A phenylalanine on a strand of ribosome maturation factor RimM from Chitinophagales marked this site, with a lysine, a tyrosine and an arginine of the starting minibinder all resting against it. Every structure and binding outcome described here was computed rather than measured.

Target sequence: MEQDSLIKIGHLNKTFGLKGHIRAFIEPGILSRLKKLEVIFLNKQNNLLPFFTDEADLDPSGHCMLHFEEVKDKTTADGLVRKEIFIDEKYLKKLKPYQRLADFIGFKLSDEKYGELGILENIIELPQHELGQFIYNKKEILFPWIKEIVLRIDKRKKEIRVLLPEGLMDVYL

Starting design: MSEELAEDIKKLFREANKLSLDEMFEKIKEIIRKNVGDDAPYLIKYIERYAEKLKKEGYKNAPKLLVMEFTILMMRYNR

A model of the two together, with the target as the first chain:
């Protein structure tokens, strides 16, 4: 939970109309921080599924009207009533002063399984995530810079502990 | 995440330098359909949209990037 890059932002309420529109409540403090409402995740039987938002009427009070590309009728929308809404934290403005990811270049990387990996050589921006880059056995290795993978940053020791996805290192070995 | 899925993802990373983006997308769809039943269309759509973004941006490592996004998606799905 604390290491999860998905943030609970509110919940769905009653359906509206026949074409799949759904009323929602989004916390006003979160709503004021939204940069973009492109994709949200809904918990369906303990599994989070992505839904693409194609209409959003966002009232500052938090009482919103949403429509998802995947939800085209009232019956489907009725199945989503009361579900919690999650969003990738990258779509939210940060509350703390910006920490430049470039400030971590040069930090030592270690992994629970592989031990010492080398140093963080670069940060690369992509549409969905930033990537960390290090060199291992003369090969460029990329990994997603997300809380599920970047477990701990020790600024005093200039160290970063990661949990690399299964198989990532095998590509380069 | 299941042991079987983890092995499938490991295999995809091994193939990332050998496959085109379209070929990688087709393999990811097969794995999704095998592992997630009725939820498959939601996950496939997400990966498809990301693949489209990768094509538009022209990234050289697009197949590998697609596998990385797929891994994150499945970590979230199976949380």
């Amino acid at each position: 939970m604390e290491q999860d890059s998905l943030i609970k932002i509110g919940h769905l309420n009653k359906t509206f109309g026949l074409k799949g529109h759904i009323r929602a409540f989004i916390e006003p403090g979160i709503l004021s921080r939204l940069k973009k409402l492109e994709v949200i995740f809904l918990n369906k039987q303990n599994n989070l599924l992505p839904f693409f938002t194609d209409e959003a009427d966002l009232d500052p009070s938090g009482h919103c009207m949403l429509h998802f590309e995947e939800v085209k009728d009232k019956t489907t929308a009725d199945g989503l009533v009361r579900k919690e809404i999650f969003i990738d934290e990258k779509y939210l403005k940060k509350l703390k002063p910006y920490q430049r990811l470039a400030d971590f270049i040069g930090f030592k990387l270690s992994d629970e399984k592989y031990g010492e990996l080398g140093i963080l050589e670069n940060i690369i921006e992509l549409p969905q995530h930033e990537l960390g880059q290090f060199i291992y056995n003369k090969k460029e290795i990329l990994f997603p810079w997300i809380k599920e993978i970047v477990l701990r940053i020790d600024k005093r020791k200039k160290e970063i502990r990661v949990l690399l996805p299964e198989g990532l290192m095998d590509v380069y070995l | 995440m299941s042991e079987e899925l983890a092995e499938d993802i490991k295999k995809l990373f091994r193939e990332a330098n050998k496959l085109s983006l379209d070929e990688m997308f087709e393999k990811i769809k097969e794995i999704i359909r095998k592992n997630v039943g009725d939820d498959a269309p939601y996950l496939i759509k997400y990966i498809e949209r990301y693949a489209e973004k990768l094509k538009k941006e022209g990234y050289k490592n697009a197949p590998k990037l697609l596998v990385m996004e797929f891994t994150i998606l499945m970590m979230r799905y199976n949380r």

The 79-residue binder laid helix 3 across that phenylalanine, target Phe52, while helices 1 and 4 reached the target's C-terminal region. Each mutant was made from, and compared with, the working design, meaning the best so far. Edits were carried forward only where stated.

## F13H+Y46M+L65E

Binder Phe13 had touched target Gly167, Leu168 and Val171; Tyr46 had covered target Val39, Phe41, Pro50 and Phe52; and Leu65 had met target Leu126. Predicted binding was weaker. His13 found no steady partner, Met46 lost Phe41, and Glu65 put a charge beside Leu126. Poorer hydrophobic packing was a plausible shared cause.

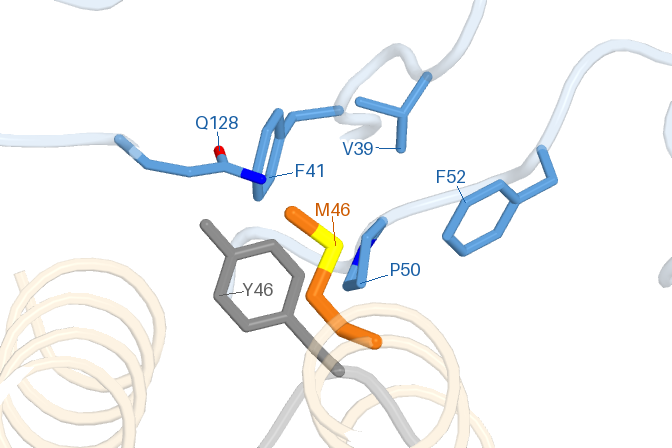
Y46M near target Val39, Phe41, Pro50 and Phe52, with the old side chain gray, the new one orange and target residues blue. The close-ups each come from a single predicted structure, whose polar contacts are dashed; the description keeps to bonds found in a majority of the models.

## K45Y

Binder Lys45, in helix 3, had lain on target Phe52 and formed salt bridges with target Glu69 and Glu70. The edit was predicted to be tolerated, without gain. Tyr45 kept the packing and hydrogen-bonded to target Glu69, perhaps offsetting the lost charge pairing.

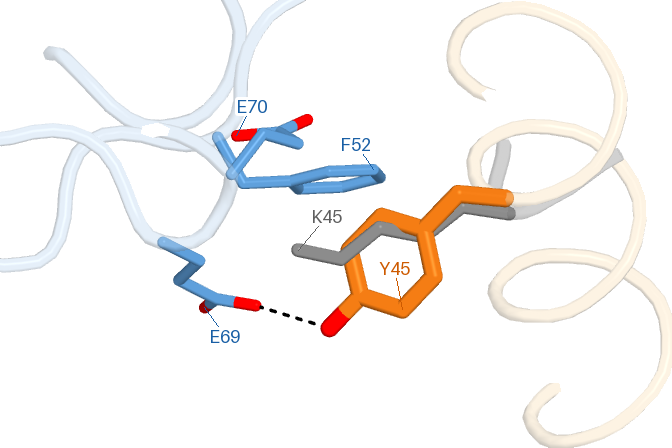
K45Y beside target Phe52, Glu69 and Glu70.

## R14N+L73F

Binder Arg14 had grazed target Asp170 and Val171, and Leu73 had rested on target Pro50. Predicted binding was essentially unchanged. Asn14 brushed Val171 and Phe73 added target Phe41, but binder Leu43 lost its packing, suggesting an even trade.

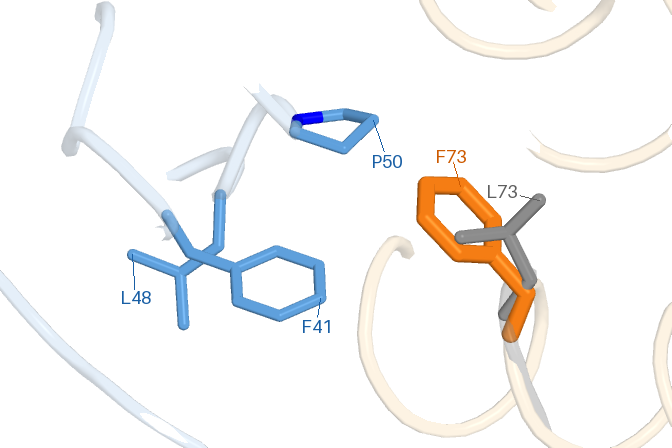
L73F with target Phe41, Leu48 and Pro50.

## Y42I+K53R+M68I

Binder Tyr42 had contacted target Leu49, Phe51 and Glu70; Lys53 had paired with target Glu38; and Met68 had touched target Leu142 and Pro144. The combination was computed to be unfavorable. Arg53 kept the salt bridge, Ile42 touched target Pro50 and Phe51, and Ile68 retained only Pro144. The shorter, branched isoleucines may have lacked reach.

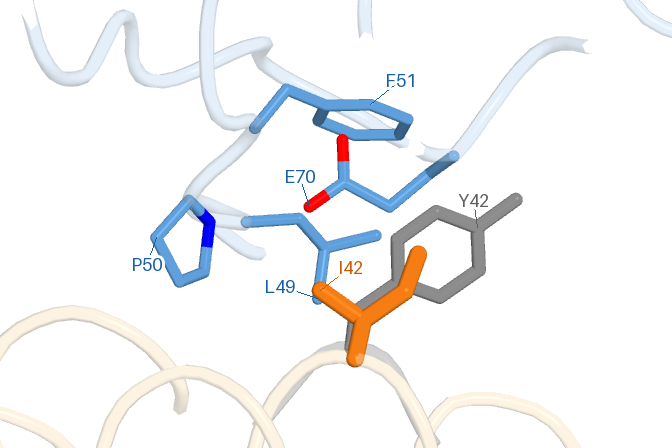
Y42I with target Leu49, Pro50, Phe51 and Glu70.

## R76L

In helix 4, binder Arg76 had hydrogen-bonded to target Ser5, leaned on Leu6 and paired with Asp88. This mutant was less likely to bind, by the model. Leu76 packed against target Leu6 and Phe41, which apparently could not replace the polar bonds.

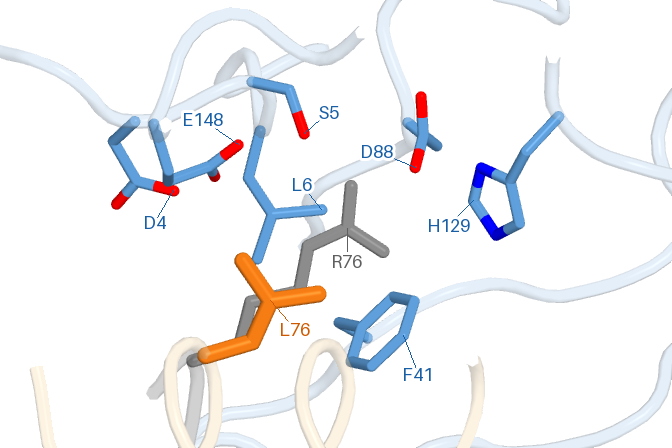
R76L among target Ser5, Leu6, Phe41 and Asp88.

## K45Y+R49K+Y77E

Binder Lys45 and Arg49 had both engaged target Phe52 and Glu69, while Tyr77 had lain against target Asn47 and Leu49. The edits were predicted to be severely damaging. The binder could not be placed reliably, leaving no contacts to interpret. Since K45Y alone was tolerated, the other edits or the combination were probably responsible.

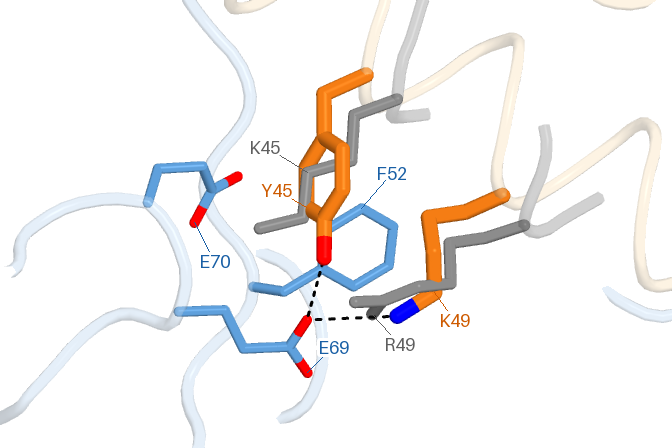
K45Y+R49K with target Phe52, Glu69 and Glu70.

## E69I

The binder's own Glu69, in helix 4, had touched target Gln128 and hydrogen-bonded to His129. Predicted binding became much weaker. Ile69 sat against target Leu126 and His129 but could not accept a hydrogen bond, suggesting that this spot favored a polar partner.

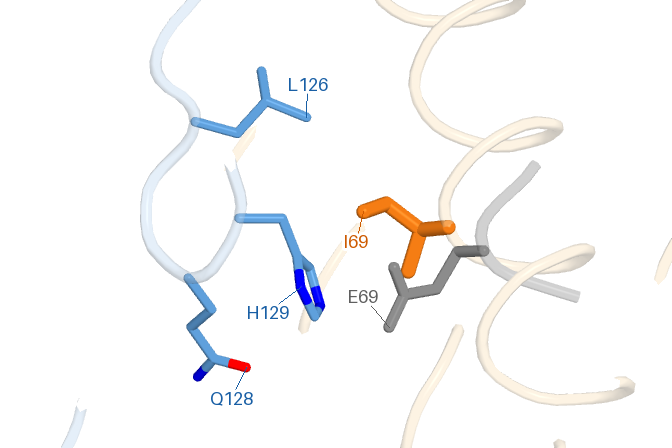
E69I near target Leu126, Gln128 and His129.

## L43E+E69D

Binder Leu43 had covered target Leu49 and Pro50, and binder Glu69 had bonded to target His129. This pair was computed to be highly unfavorable. No dependable complex emerged. A charge on a hydrophobic patch and a shortened acidic side chain could each have contributed.

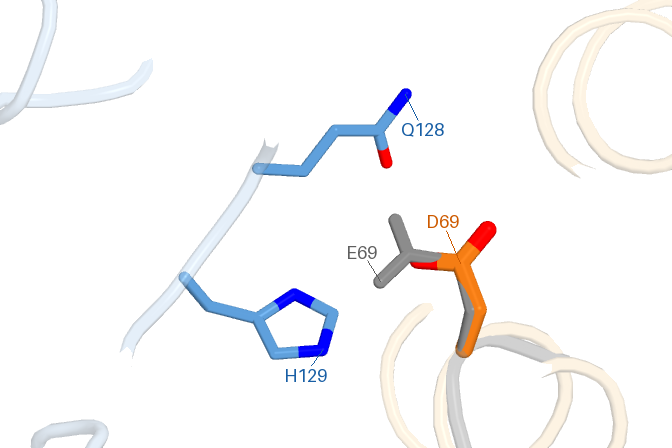
E69D with target Gln128 and His129.

## K10Y+R14K+R49Y

Binder Lys10 had paired with target Glu166 and Asp170, Arg14 had skimmed Asp170, and Arg49 had paired with target Glu69. By the model, binding became less likely. Tyr10 met target Val171, Lys14 had no steady contact, and Tyr49 hydrogen-bonded to target Glu38 while staying on Phe52. Lost salt bridges probably outweighed the additions.

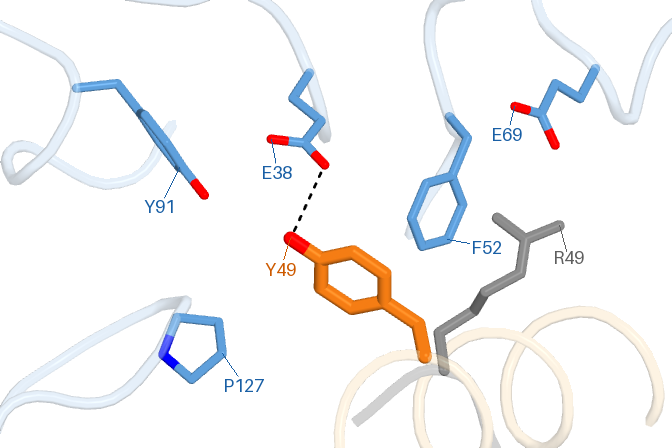
R49Y near target Glu38, Phe52 and Glu69.

## N61E

Binder Asn61, in the loop before helix 4, had made no lasting target contact. The edit was predicted to be advantageous and entered the working design. Glu61 only grazed target Leu142 and Tyr172, and binder Arg76 gained target Phe41. These small changes did not clearly explain the improvement.

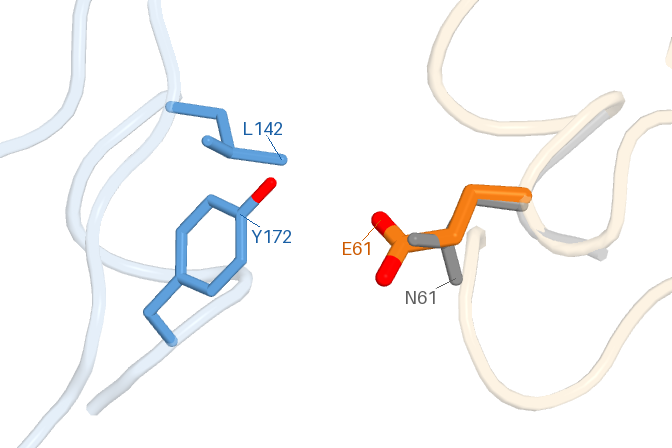
N61E beside target Leu142 and Tyr172.

## F13Y+M75R

Binder Phe13 had sat on target Gly167, Leu168 and Val171, and Met75 on target Glu148. Predicted binding was stronger, and both edits were kept. Tyr13 exchanged Val171 for target Pro165, Arg75 only brushed Glu148, and binder Glu57 gained a hydrogen bond to the backbone of target Gln128. Retained aromatic packing and positive charge near an acidic surface may have helped, though neither edit was tested alone.

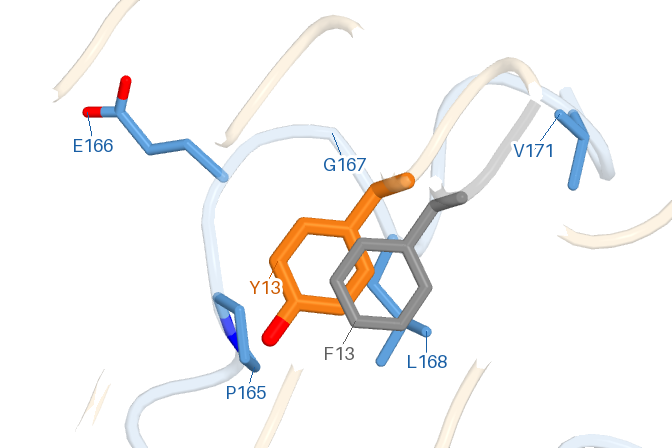
F13Y with target Pro165, Gly167, Leu168 and Val171.

## I9M+R14K+R76L

Binder Ile9 had lacked a steady partner, Arg14 now paired with target Asp170, and Arg76 with target Asp4, Asp88 and Glu148. The mutant was far less likely to bind, by the model. Met9 and Lys14 made no lasting contacts, and Leu76 kept only target Leu6. Lost charge pairing was the likely cause, consistent with R76L alone.

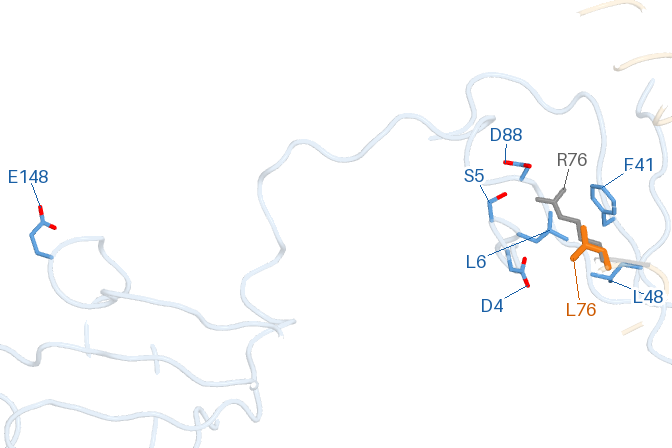
R76L among target Asp4, Leu6, Asp88 and Glu148.

## M68F

In the working design, binder Met68 had touched target Pro144 and Leu168. The swap was computed to be neutral and was not kept. Phe68 held both and added target Leu142, so this hydrophobic patch seemed to accommodate a ring without rewarding it.

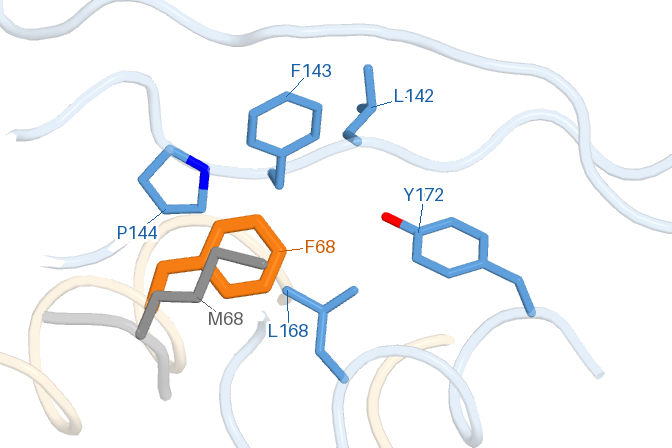
M68F against target Leu142, Pro144 and Leu168.

## Y46Q+L73I+R75I

Binder Tyr46 and Leu73 had shared target Phe41 and Pro50, while Arg75 had lightly touched target Glu148. Predicted binding fell sharply. Gln46 lost the tyrosine's contacts with target Val39 and Phe52, Ile73 had no steady partner, and Ile75 rested on Glu148. Thinner coverage of the hydrophobic strands was a likely reason.

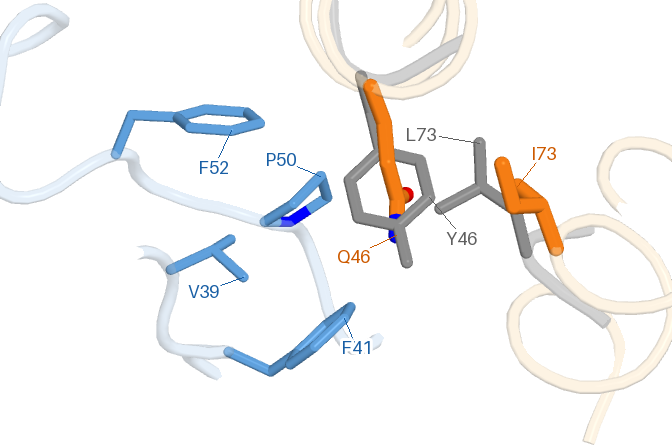
Y46Q+L73I with target Val39, Phe41, Pro50 and Phe52.

## D39Y

Binder Asp39, in helix 3, had formed a salt bridge with target Lys44 and touched Leu49. The edit was predicted to be damaging. Tyr39 packed against both and hydrogen-bonded to target Gln45, apparently a poor exchange for the charge pair.

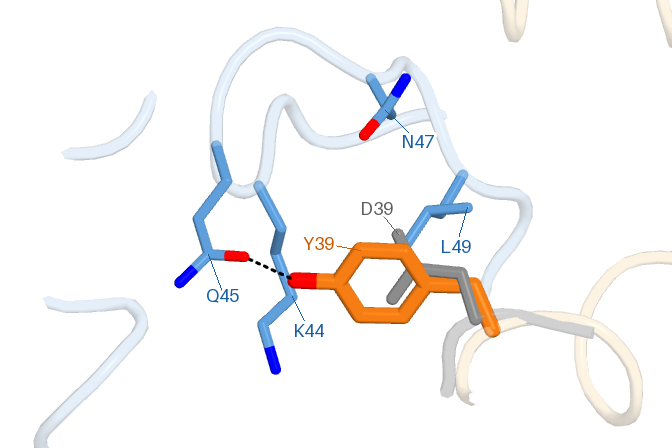
D39Y near target Lys44, Gln45 and Leu49.

## Y59E+K64L+N78H

Binder Tyr59, in a loop, had touched target Leu126; Lys64 had met target Leu168 and hydrogen-bonded to Tyr172; and Asn78 had no steady partner. Together the edits were computed to be favorable, and they joined the working design. Glu59 stayed on Leu126, Leu64 made only glancing contacts, and His78 remained unengaged. Elsewhere, binder Asn17 gained target Val171 and Arg76 bonded to target Ser5, but other contacts vanished, leaving the cause unclear.

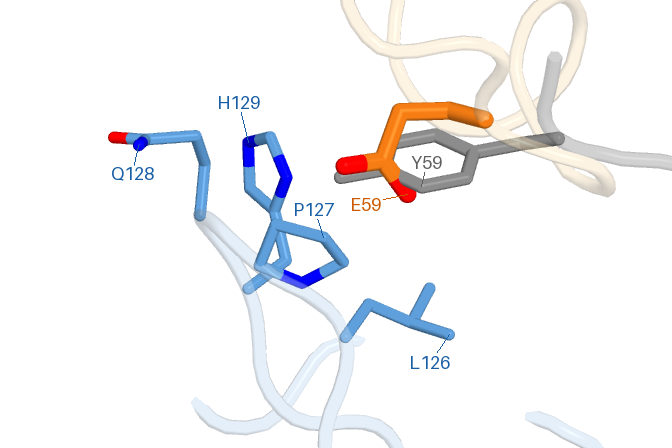
Y59E beside target Leu126, Pro127, Gln128 and His129.

## E57A+I72R+R79L

Binder Glu57 had hydrogen-bonded to target Gln128, Ile72 had touched target Glu148, and Arg79 had lain on target Leu48. Weaker binding was predicted. Ala57 lost contact, Arg72 gained a salt bridge to Glu148, and Leu79 kept Leu48. Losing the Gln128 bond, along with one between binder Tyr50 and target His129, may have outweighed the new pair.

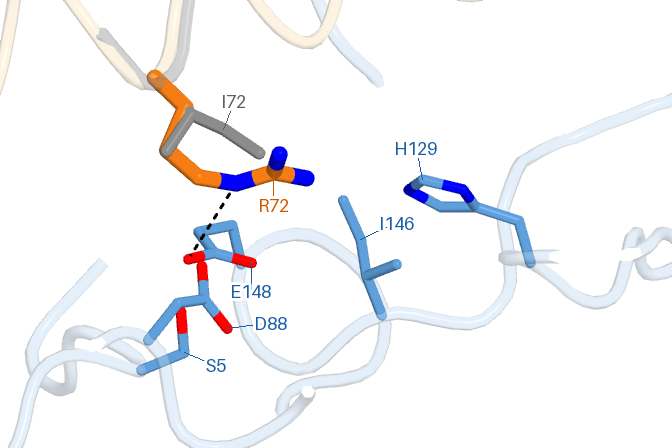
I72R near target His129, Ile146 and Glu148.

## The final design

The overall best carried F13Y+Y59E+N61E+K64L+M75R+N78H. Its predicted binding was much stronger than the starting design's, and its interface was modelled with confidence.

Final sequence: MSEELAEDIKKLYREANKLSLDEMFEKIKEIIRKNVGDDAPYLIKYIERYAEKLKKEGEKEAPLLLVMEFTILMRRYHR

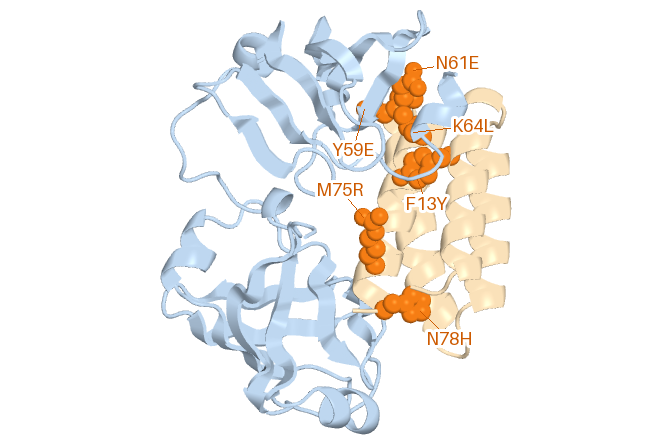
The final complex, with the target pale blue, the binder pale orange and side chains that differ from the start as orange spheres.

## What the target wanted

The predictions favored hydrophobic cover on the strands around target Phe41, Pro50 and Phe52, supplied by binder Tyr42, Leu43, Tyr46 and Leu73. They also favored phenylalanine or tyrosine at binder position 13 against target Leu168, and methionine or phenylalanine at 68 against target Pro144.

Around this packing, the model preferred matched charges. Single edits supported binder Arg76 near target Asp88 and binder Asp39 near target Lys44. Binder Glu69 also mattered when edited alone, although it had no steady contact in the final complex. Support for binder Lys10, Arg14 and Arg49, like that for most hydrophobic positions, came only from combined edits. Glutamate at binder position 61 helped for unclear reasons.

The predictions argued against shrinking the aromatic residues, placing acids on the hydrophobic strands, or trading salt bridges for packing, with the tolerated K45Y an exception.